The target is a pentatricopeptide repeat-containing protein from Pentapetalae.

Target sequence, possibly a single domain: MNEDGVCVPSNHTYNILLGMFMKLGRMEIVKEIWNDIKGPDLDSYTLLIHGLCEKQKWKEACQFFDEMIERGLLPQNVTFETLYKGLIQSDKLRTWRRLKKKLDEESITFGSEFQNYNLKPYRR

Starting nanobody, numbered sequentially along the chain: QVKLQESGGGLVQPGGSLRLSCASSVPKDSVRYMGWYRQAPGKQRELVAGIVIGNGTGYADSVKGRFTISRDDAKNTVFLQMNSLTTEDTAVYYCNARSRTRGVPYEYWGQGTQVTVSS

Here is the predicted structure of the unmutated complex.
């Protein structure tokens, strides 16, 4: 509450700082900010996952995507599409199949594009 | 009681400089992040510069190379040196701090200081 103008902060300012340092490529600072967030929200995860995808850190992006789902947060379609396209373009099909298996186990679906895709073994 | 107090705003001509100060009474050992935000009339408040205590600084693209954020740990004061000012820098500038005490996070805002760049 606000007797002295002090309150429990929302994630808004943390998410702004995450975005700034992700853009700068200062991943050590991003990690420190992330560890200070006690309850990352959908925006927090979205910023982190998209930033990791931009840096082509696919395994880390998938790890946080998994964590997001395990915490009961539902990823946005755009986040799924970004990760999916990156994994396919980078030939990380084993990583993608593991992630999809987790989505199926949690009964989570994304737009019709995801539901119609089948990652057949024609990759390697 | 006010935990962050900004000063140093005012009227300045284009190309001029100002130095903003933010005096903090937040226990300095508890402060994790400090930053300067600004809000121009009719616009959303935006992050201008940020410090992660003990680690590093970051700047918005619009002020990179012209503004410098710094902290005097001994005096618990954060500064924003603003050089090469333009009319686009006209705004109310706010100091923000986030702290953590015994695992509990807190956020503080100052009341703001007006910066007006006009010929």
């Amino acid at each position: 509450m606000n007797e002295d103008g002090v309150c429990v902060p929302s994630n808004h300012t943390y998410n702004i700082l995450l975005g700034m340092f992700m853009k700068l490529g200062r991943m050590e600072i991003v990690k420190e900010i992330w560890n200070d967030i006690k309850g990352p929200d959908l925006d927090s995860y979205t910023l982190l996952i998209h930033g990791l995808c931009e840096k082509q850190k696919w395994k880390e992006a998938c790890q946080f995507f998994d964590e997001m789902i395990e915490r009961g947060l539902l990823p946005q379609n755009v986040t799924f599409e970004t990760l999916y396209k990156g994994l396919i373009q980078s030939d990380k099909l084993r990583t993608w199949r593991r992630l999809k298996k987790k989505l199926d186990e949690e009964s989570i679906t994304f737009g019709s594009e995801f539901q119609n895709y089948n990652l057949k073994p024609y990759r390697r | 009681q006010v935990k962050l107090q900004e000063s140093g705003g005012g009227l300045v001509q284009p190309g001029g400089s100002l130095r903003l100060s933010c005096a903090s009474s937040v226990p300095k050992d508890s402060v994790r992040y400090m930053g300067w935000y600004r809000q121009a009339p009719g616009k959303q408040r935006e992050l201008v510069a940020g410090i992660v205590i003990g680690n590093g600084t970051g700047y918005a693209d619009s002020v990179k190379g012209r503004f410098t954020i710094s902290r005097d740990d001994a005096k618990n004061t954060v500064f924003l040196q603003m050089n090469s000012l333009t009319t686009e820098d006209t705004a109310v500038y706010y100091c923000n701090a986030r702290s953590r005490t015994r695992g509990v996070p807190y956020e503080y805002w100052g009341q703001g200081t007006q910066v007006t760049v006009s010929s």

All structures and binding effects here are computational predictions, with no experimental measurements behind them.

## Y106N

The first mutation, Y106N in the nanobody's CDR3, ranks worse than the starting design. The tyrosine only grazes target C7 and P9, yet with asparagine the complex cannot be placed reliably. Such light contact does not explain the loss, though the ring may help support the loop. The starting design remains the reference, the design that each new mutant is built on and compared with.

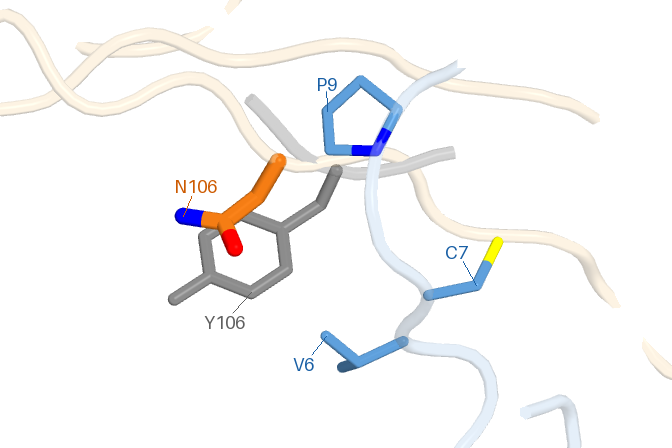
Y106N near target V6, C7 and P9, with the old side chain in gray, the new one in orange and target residues in blue. In every panel, a dashed line is a polar contact in that particular model; some don't hold up in repeat predictions, and the text doesn't count them.

## N96D

With N96D, at the base of CDR3, the design ranks better. Asparagine hardly reaches target T13, whereas aspartate hydrogen bonds to it, and a carboxylate is a good acceptor for a threonine hydroxyl.

Other contacts shift too. Binder Y37 gains a hydrogen bond to target T13, and binder Y33 leaves target I33 and D36 to rest against T13. Binder R32 adds close contact with target D36. The benefit may come from this broader gathering around T13. N96D is carried forward.

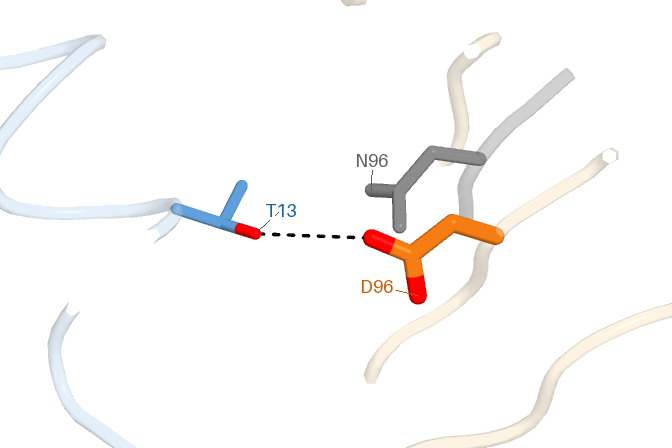
N96D beside target T13.

## R98L

R98L, in CDR3, ranks far worse. The arginine hydrogen bonds to the backbone of target S10 and lies against target Y14. Leucine is shorter and has no side-chain donor, which may be why the mutant finds no dependable binding position.

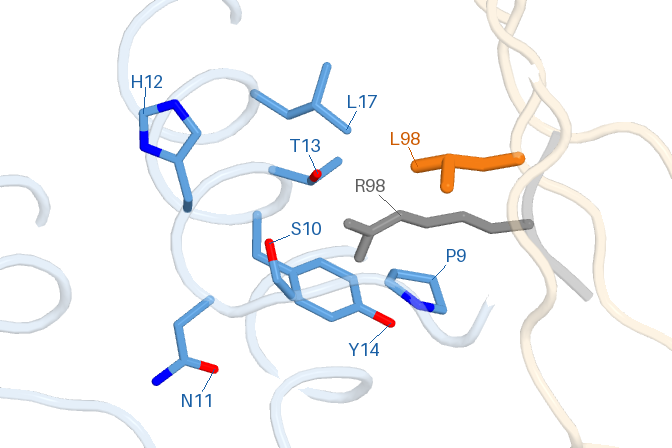
R98L with target S10, T13, Y14 and their neighbors.

## Y106L

Putting leucine into CDR3 with Y106L gives a design that ranks far worse. The tyrosine's contacts with target V6, C7 and P9 are slight, but the docking again becomes uncertain without it. Neither a small polar residue nor a greasy one replaces it, so its aromatic shape may matter.

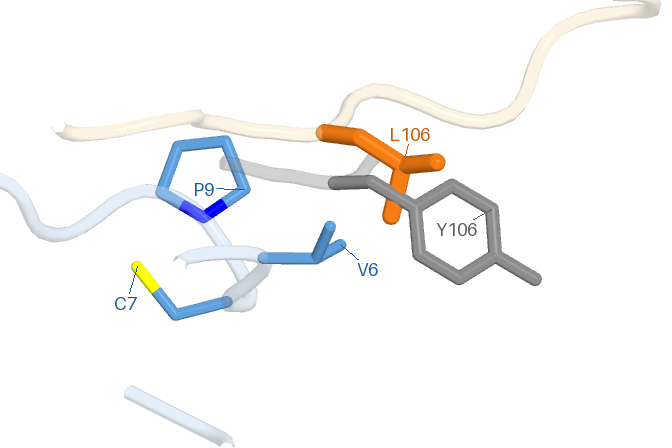
Y106L near target V6, C7 and P9.

## V52R

The CDR2 mutant V52R ranks far worse. Valine nestles against target L17 and I33, and with arginine no convincing complex emerges. A long, charged side chain is probably hard to accommodate on this hydrophobic helical surface.

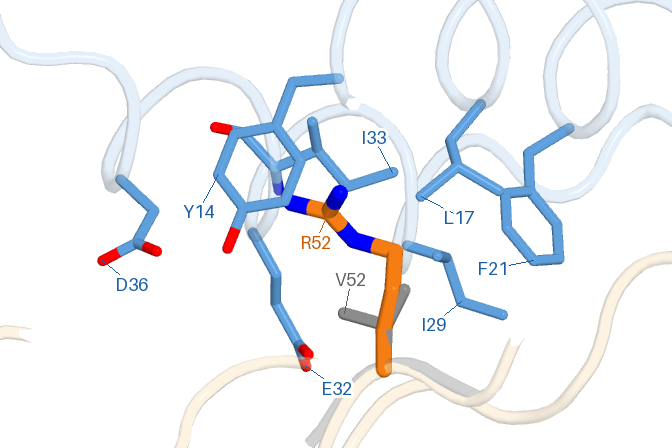
V52R laid onto the earlier design's pose, near target L17, F21, I29 and I33.

## T57S and R100E

Together, T57S in CDR2 and R100E in CDR3 rank better. Binder position 57 changes little: threonine brushes target F21 and L24, and serine brushes only F21.

At binder position 100, the charges trade partners. Arginine forms a salt bridge and a backbone hydrogen bond with target D36, but sits near the positive target K38. Glutamate bridges to K38 and accepts a like charge nearby in D36. That may be the better bargain, since binder R32 already pairs with D36, but neither mutation is tested alone. Both join the reference.

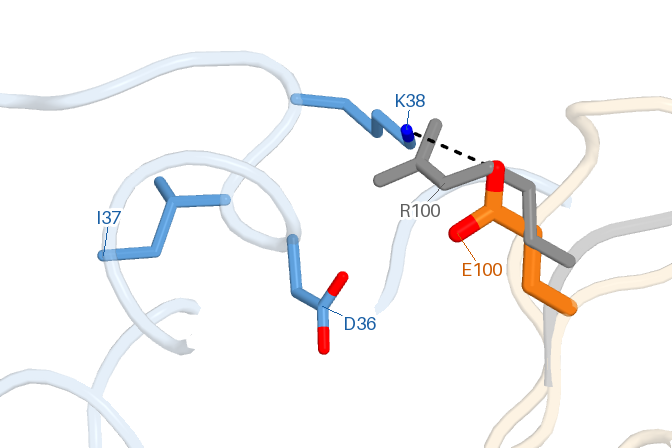
R100E next to target D36, I37 and K38.

## S57F

S57F, at the same CDR2 position, ranks better and becomes the new reference. Serine skims target F21, while phenylalanine makes light contact with both F21 and L24. A nonpolar ring is a plausible match for these hydrophobic residues, although the contacts are too faint to account firmly for the gain.

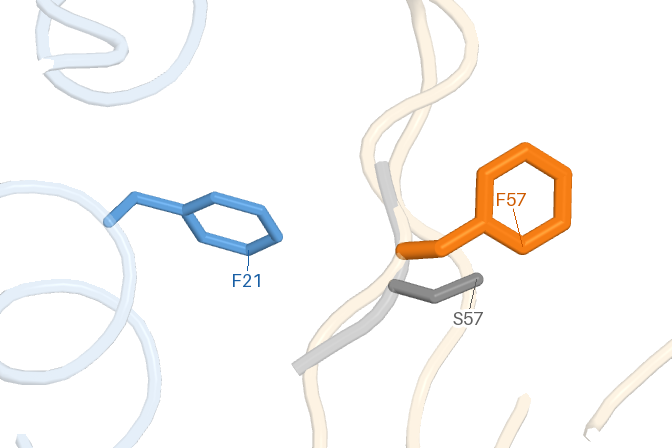
S57F beside target F21.

## R98H

Histidine in CDR3, through R98H, ranks far worse. The arginine's contacts with target S10 and Y14 disappear, and the histidine settles against target I16. Binder R32 also loses a salt bridge to target E32. The shorter ring apparently cannot reproduce arginine's reach, and the effect extends to CDR1.

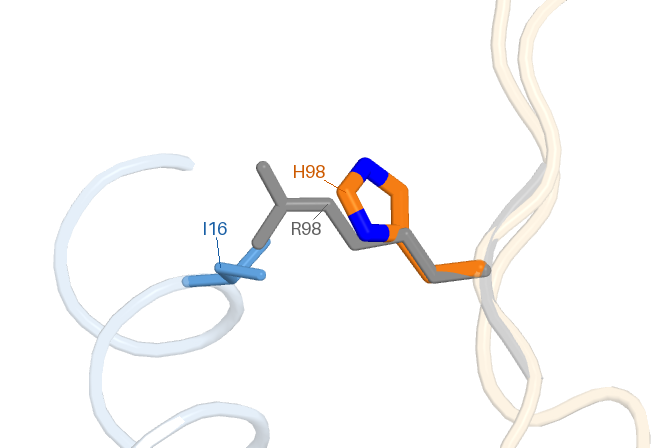
R98H near target I16, with the old binder laid onto the new pose.

## G58V

G58V, in CDR2, ranks far worse. Glycine sits just within reach of target M20 and F21, and the valine mutant has no trustworthy docked structure. Although those neighbors are hydrophobic, there may be no room for a side chain, or the backbone may need glycine's flexibility.

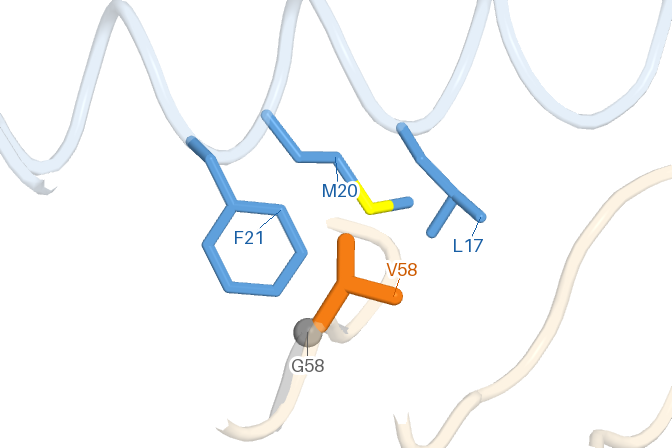
G58V laid onto the earlier design's pose, facing target L17, M20 and F21.

## N55Y

The design carrying N55Y in CDR2 ranks worse. In the reference, asparagine makes only glancing contact with target R26. Tyrosine lies against target I29 and E32 and hydrogen bonds to E32. These look like useful additions, so the local contacts do not explain the result.

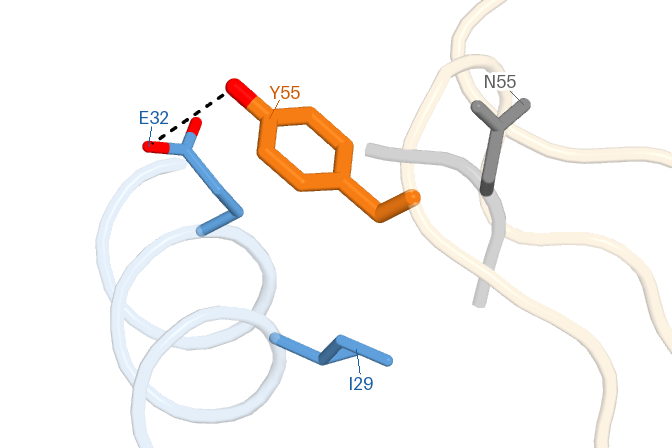
N55Y with target I29 and E32.

## N55S

N55S, a smaller residue at that site, ranks far worse. Serine also swaps the faint contact with target R26 for contact with I29 and a hydrogen bond to E32.

Meanwhile, binder Y33 moves from target T13 back to target I33 and D36, and binder Y37 loses both its contact with target H12 and its hydrogen bond to T13. This largely undoes the rearrangement seen with N96D, which may cost more than the new bond supplies.

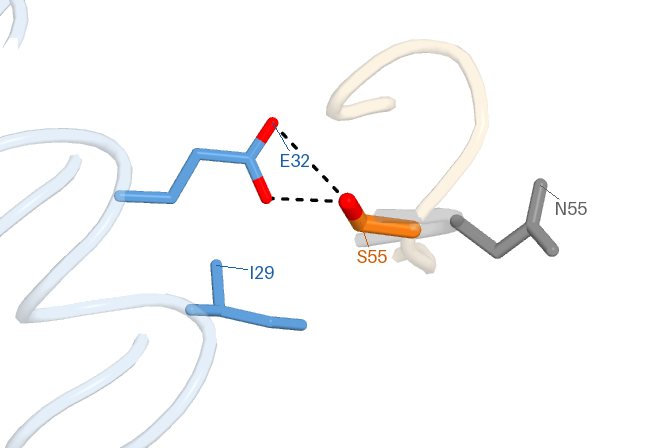
N55S with target I29 and E32.

## R32P

In CDR1, R32P ranks far worse. The arginine forms salt bridges with target E32 and D36, two acids about a helical turn apart. Proline removes the positive charge and constrains the backbone, and either change could explain why the model no longer settles on a binding mode.

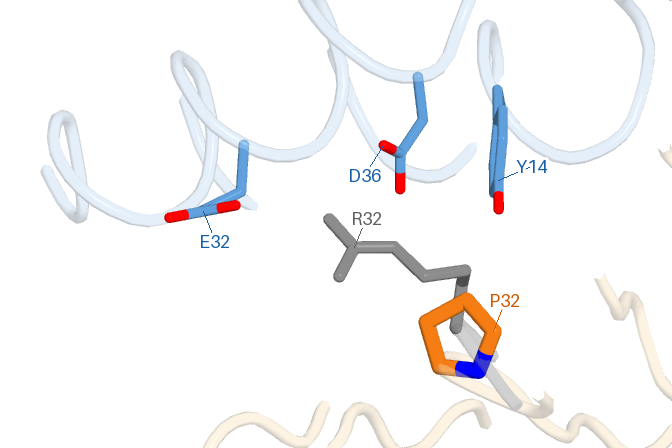
R32P laid onto the earlier design's pose, near target Y14, E32 and D36.

## R98K and Y106L

The CDR3 pair R98K and Y106L ranks worse. Lysine gives up arginine's hydrogen bond to the target S10 backbone, bonding to T13 and lying along T13, Y14 and L17. Leucine makes firmer contact with target V6 than tyrosine does. As with N55S, binder Y33 returns to target I33 and D36, and binder Y37 lets go of target H12 and T13.

The drop is smaller than for Y106L alone, but the reference has changed since then, so lysine cannot be credited with softening it.

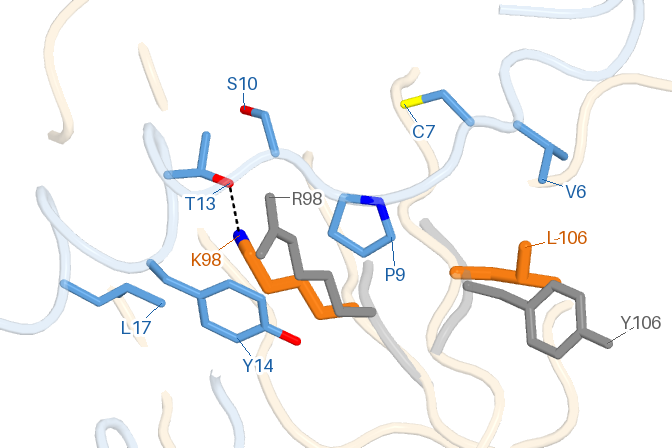
R98K and Y106L with target V6, P9, S10, T13, Y14 and nearby residues.

## V104T

V104T, in CDR3, ranks about the same. Neither valine nor threonine keeps a lasting contact with the target, and their similar shapes probably leave the loop undisturbed. The reference keeps valine.

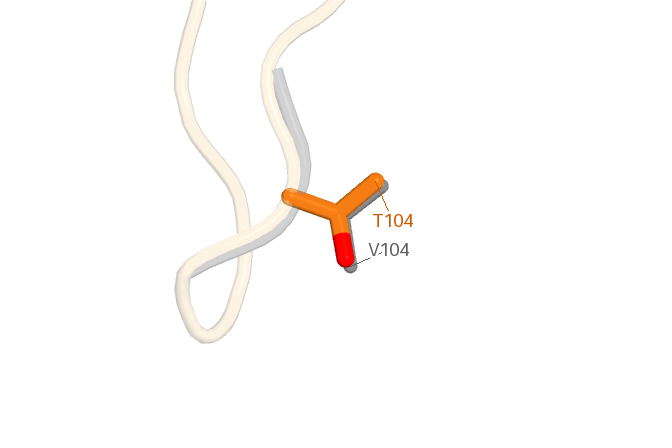
V104T, with no target residue close enough to be drawn.

## R98P and Y106L

Combining R98P with Y106L in CDR3 yields a mutant that ranks far worse. Its position on the target is unresolved. Proline cannot supply arginine's hydrogen bond to target S10, and leucine removes the ring near target V6, C7 and P9. Y106L already fares badly alone, so proline's share is unknown.

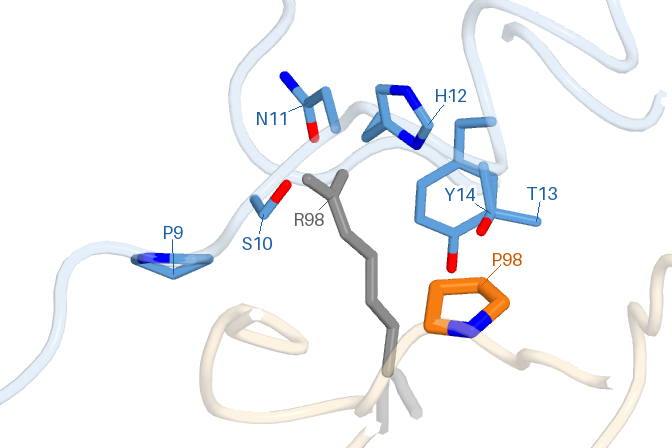
R98P with target S10, T13, Y14 and surrounding residues.

## G58N and P105K

G58N in CDR2, paired with P105K in CDR3, ranks far worse. No reliable complex is predicted. Asparagine adds bulk where glycine approaches target M20 and F21. Lysine replaces a proline that rests against target P9 and K38, potentially bringing two positive charges together. Either mutation could be responsible.

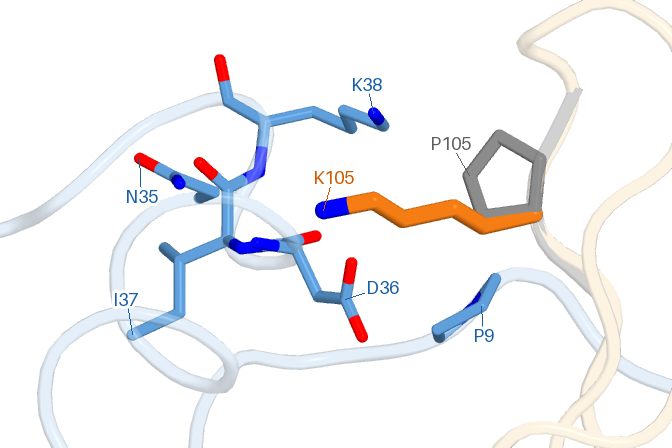
P105K laid onto the earlier design's pose, near target P9, D36 and K38.

## G58D

On its own, G58D in CDR2 ranks far worse. Aspartate puts a charge where glycine skims target M20 and F21, and the docking is again uncertain. With nonpolar, polar and charged replacements all appearing in poorly ranked mutants, limited space or backbone geometry is a likelier common cause than polarity.

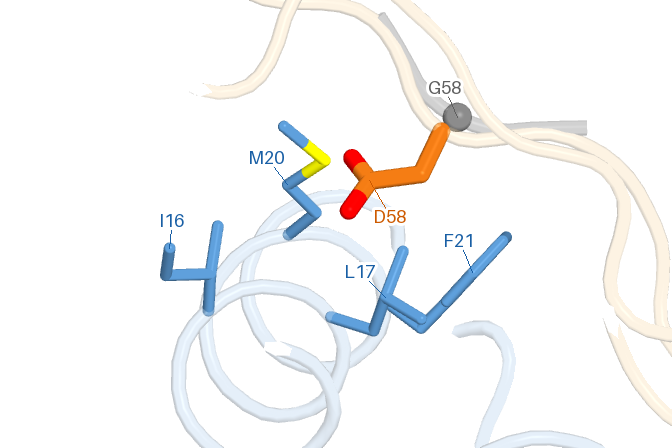
G58D laid onto the earlier design's pose, facing target I16, L17, M20 and F21.

## G54Y and R98Q

The mutant with G54Y in CDR2 and R98Q in CDR3 ranks far worse. Glycine lightly contacts target R26 and I29, while tyrosine finds no consistent partner. Glutamine lies against target T13 and Y14 but lacks arginine's hydrogen bond to S10. Binder Y33 once more shifts to target I33 and D36, and binder Y37 loses target H12 and T13. The pattern resembles other losses, though the two mutations cannot be separated.

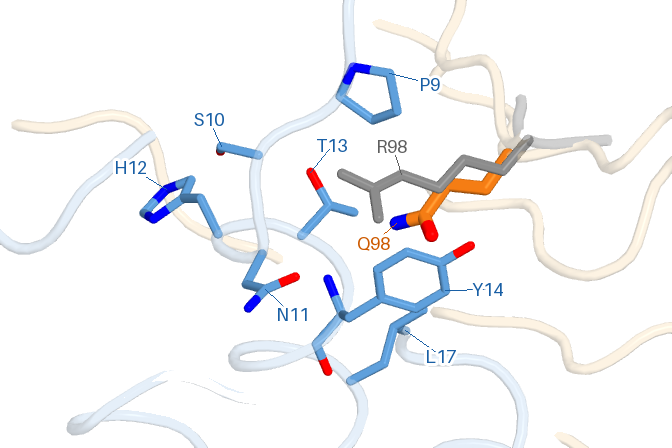
R98Q with target S10, T13, Y14 and their neighbors.

## What this target wants from a binder

The best design carries N96D, T57F (by way of serine) and R100E. It ranks far better than the start, and its predicted interface is moderately confident.

Final sequence: QVKLQESGGGLVQPGGSLRLSCASSVPKDSVRYMGWYRQAPGKQRELVAGIVIGNGFGYADSVKGRFTISRDDAKNTVFLQMNSLTTEDTAVYYCDARSETRGVPYEYWGQGTQVTVSS

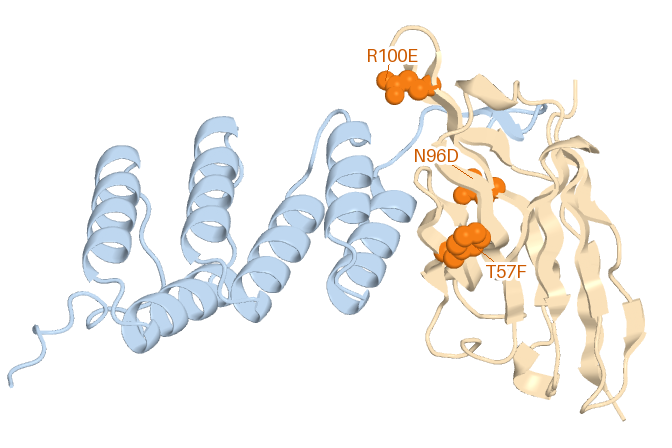
The final complex, with the target in pale blue, the binder in pale orange and side chains that differ from the start as orange spheres.

The predictions favor compact hydrophobic side chains against the target's helices. Binder V52 meets target L17, F21, I29 and I33, and binder L47 meets target I16 and L17. At the edge of this patch, phenylalanine is preferred to serine at binder position 57.

Around target T13, they favor aspartate at binder position 96, although its own hydrogen bond is not among the final design's main contacts. The accompanying arrangement persists, with binder Y33 against target T13, Y14 and L17, and binder Y37 bonded to T13. Binder R98 offers a long hydrogen bond donor that reaches the target S10 backbone while lying against Y14, and every mutant that replaces it ranks worse.

The favored charges are complementary: binder R32 for target E32 and D36, and binder E100, introduced alongside another mutation, for target K38. CDR3 also follows the target's N-terminal stretch, with binder P105 against target P9, binder E107 pairing backbones with target C7, and binder Y108 against target V6.

In the binder, the predictions argue against a long charged residue at 52, proline at 32, and replacing G58 or Y106, however lightly those two touch the target. They also favor keeping N55, where substitutions gain a hydrogen bond to target E32 and still rank worse.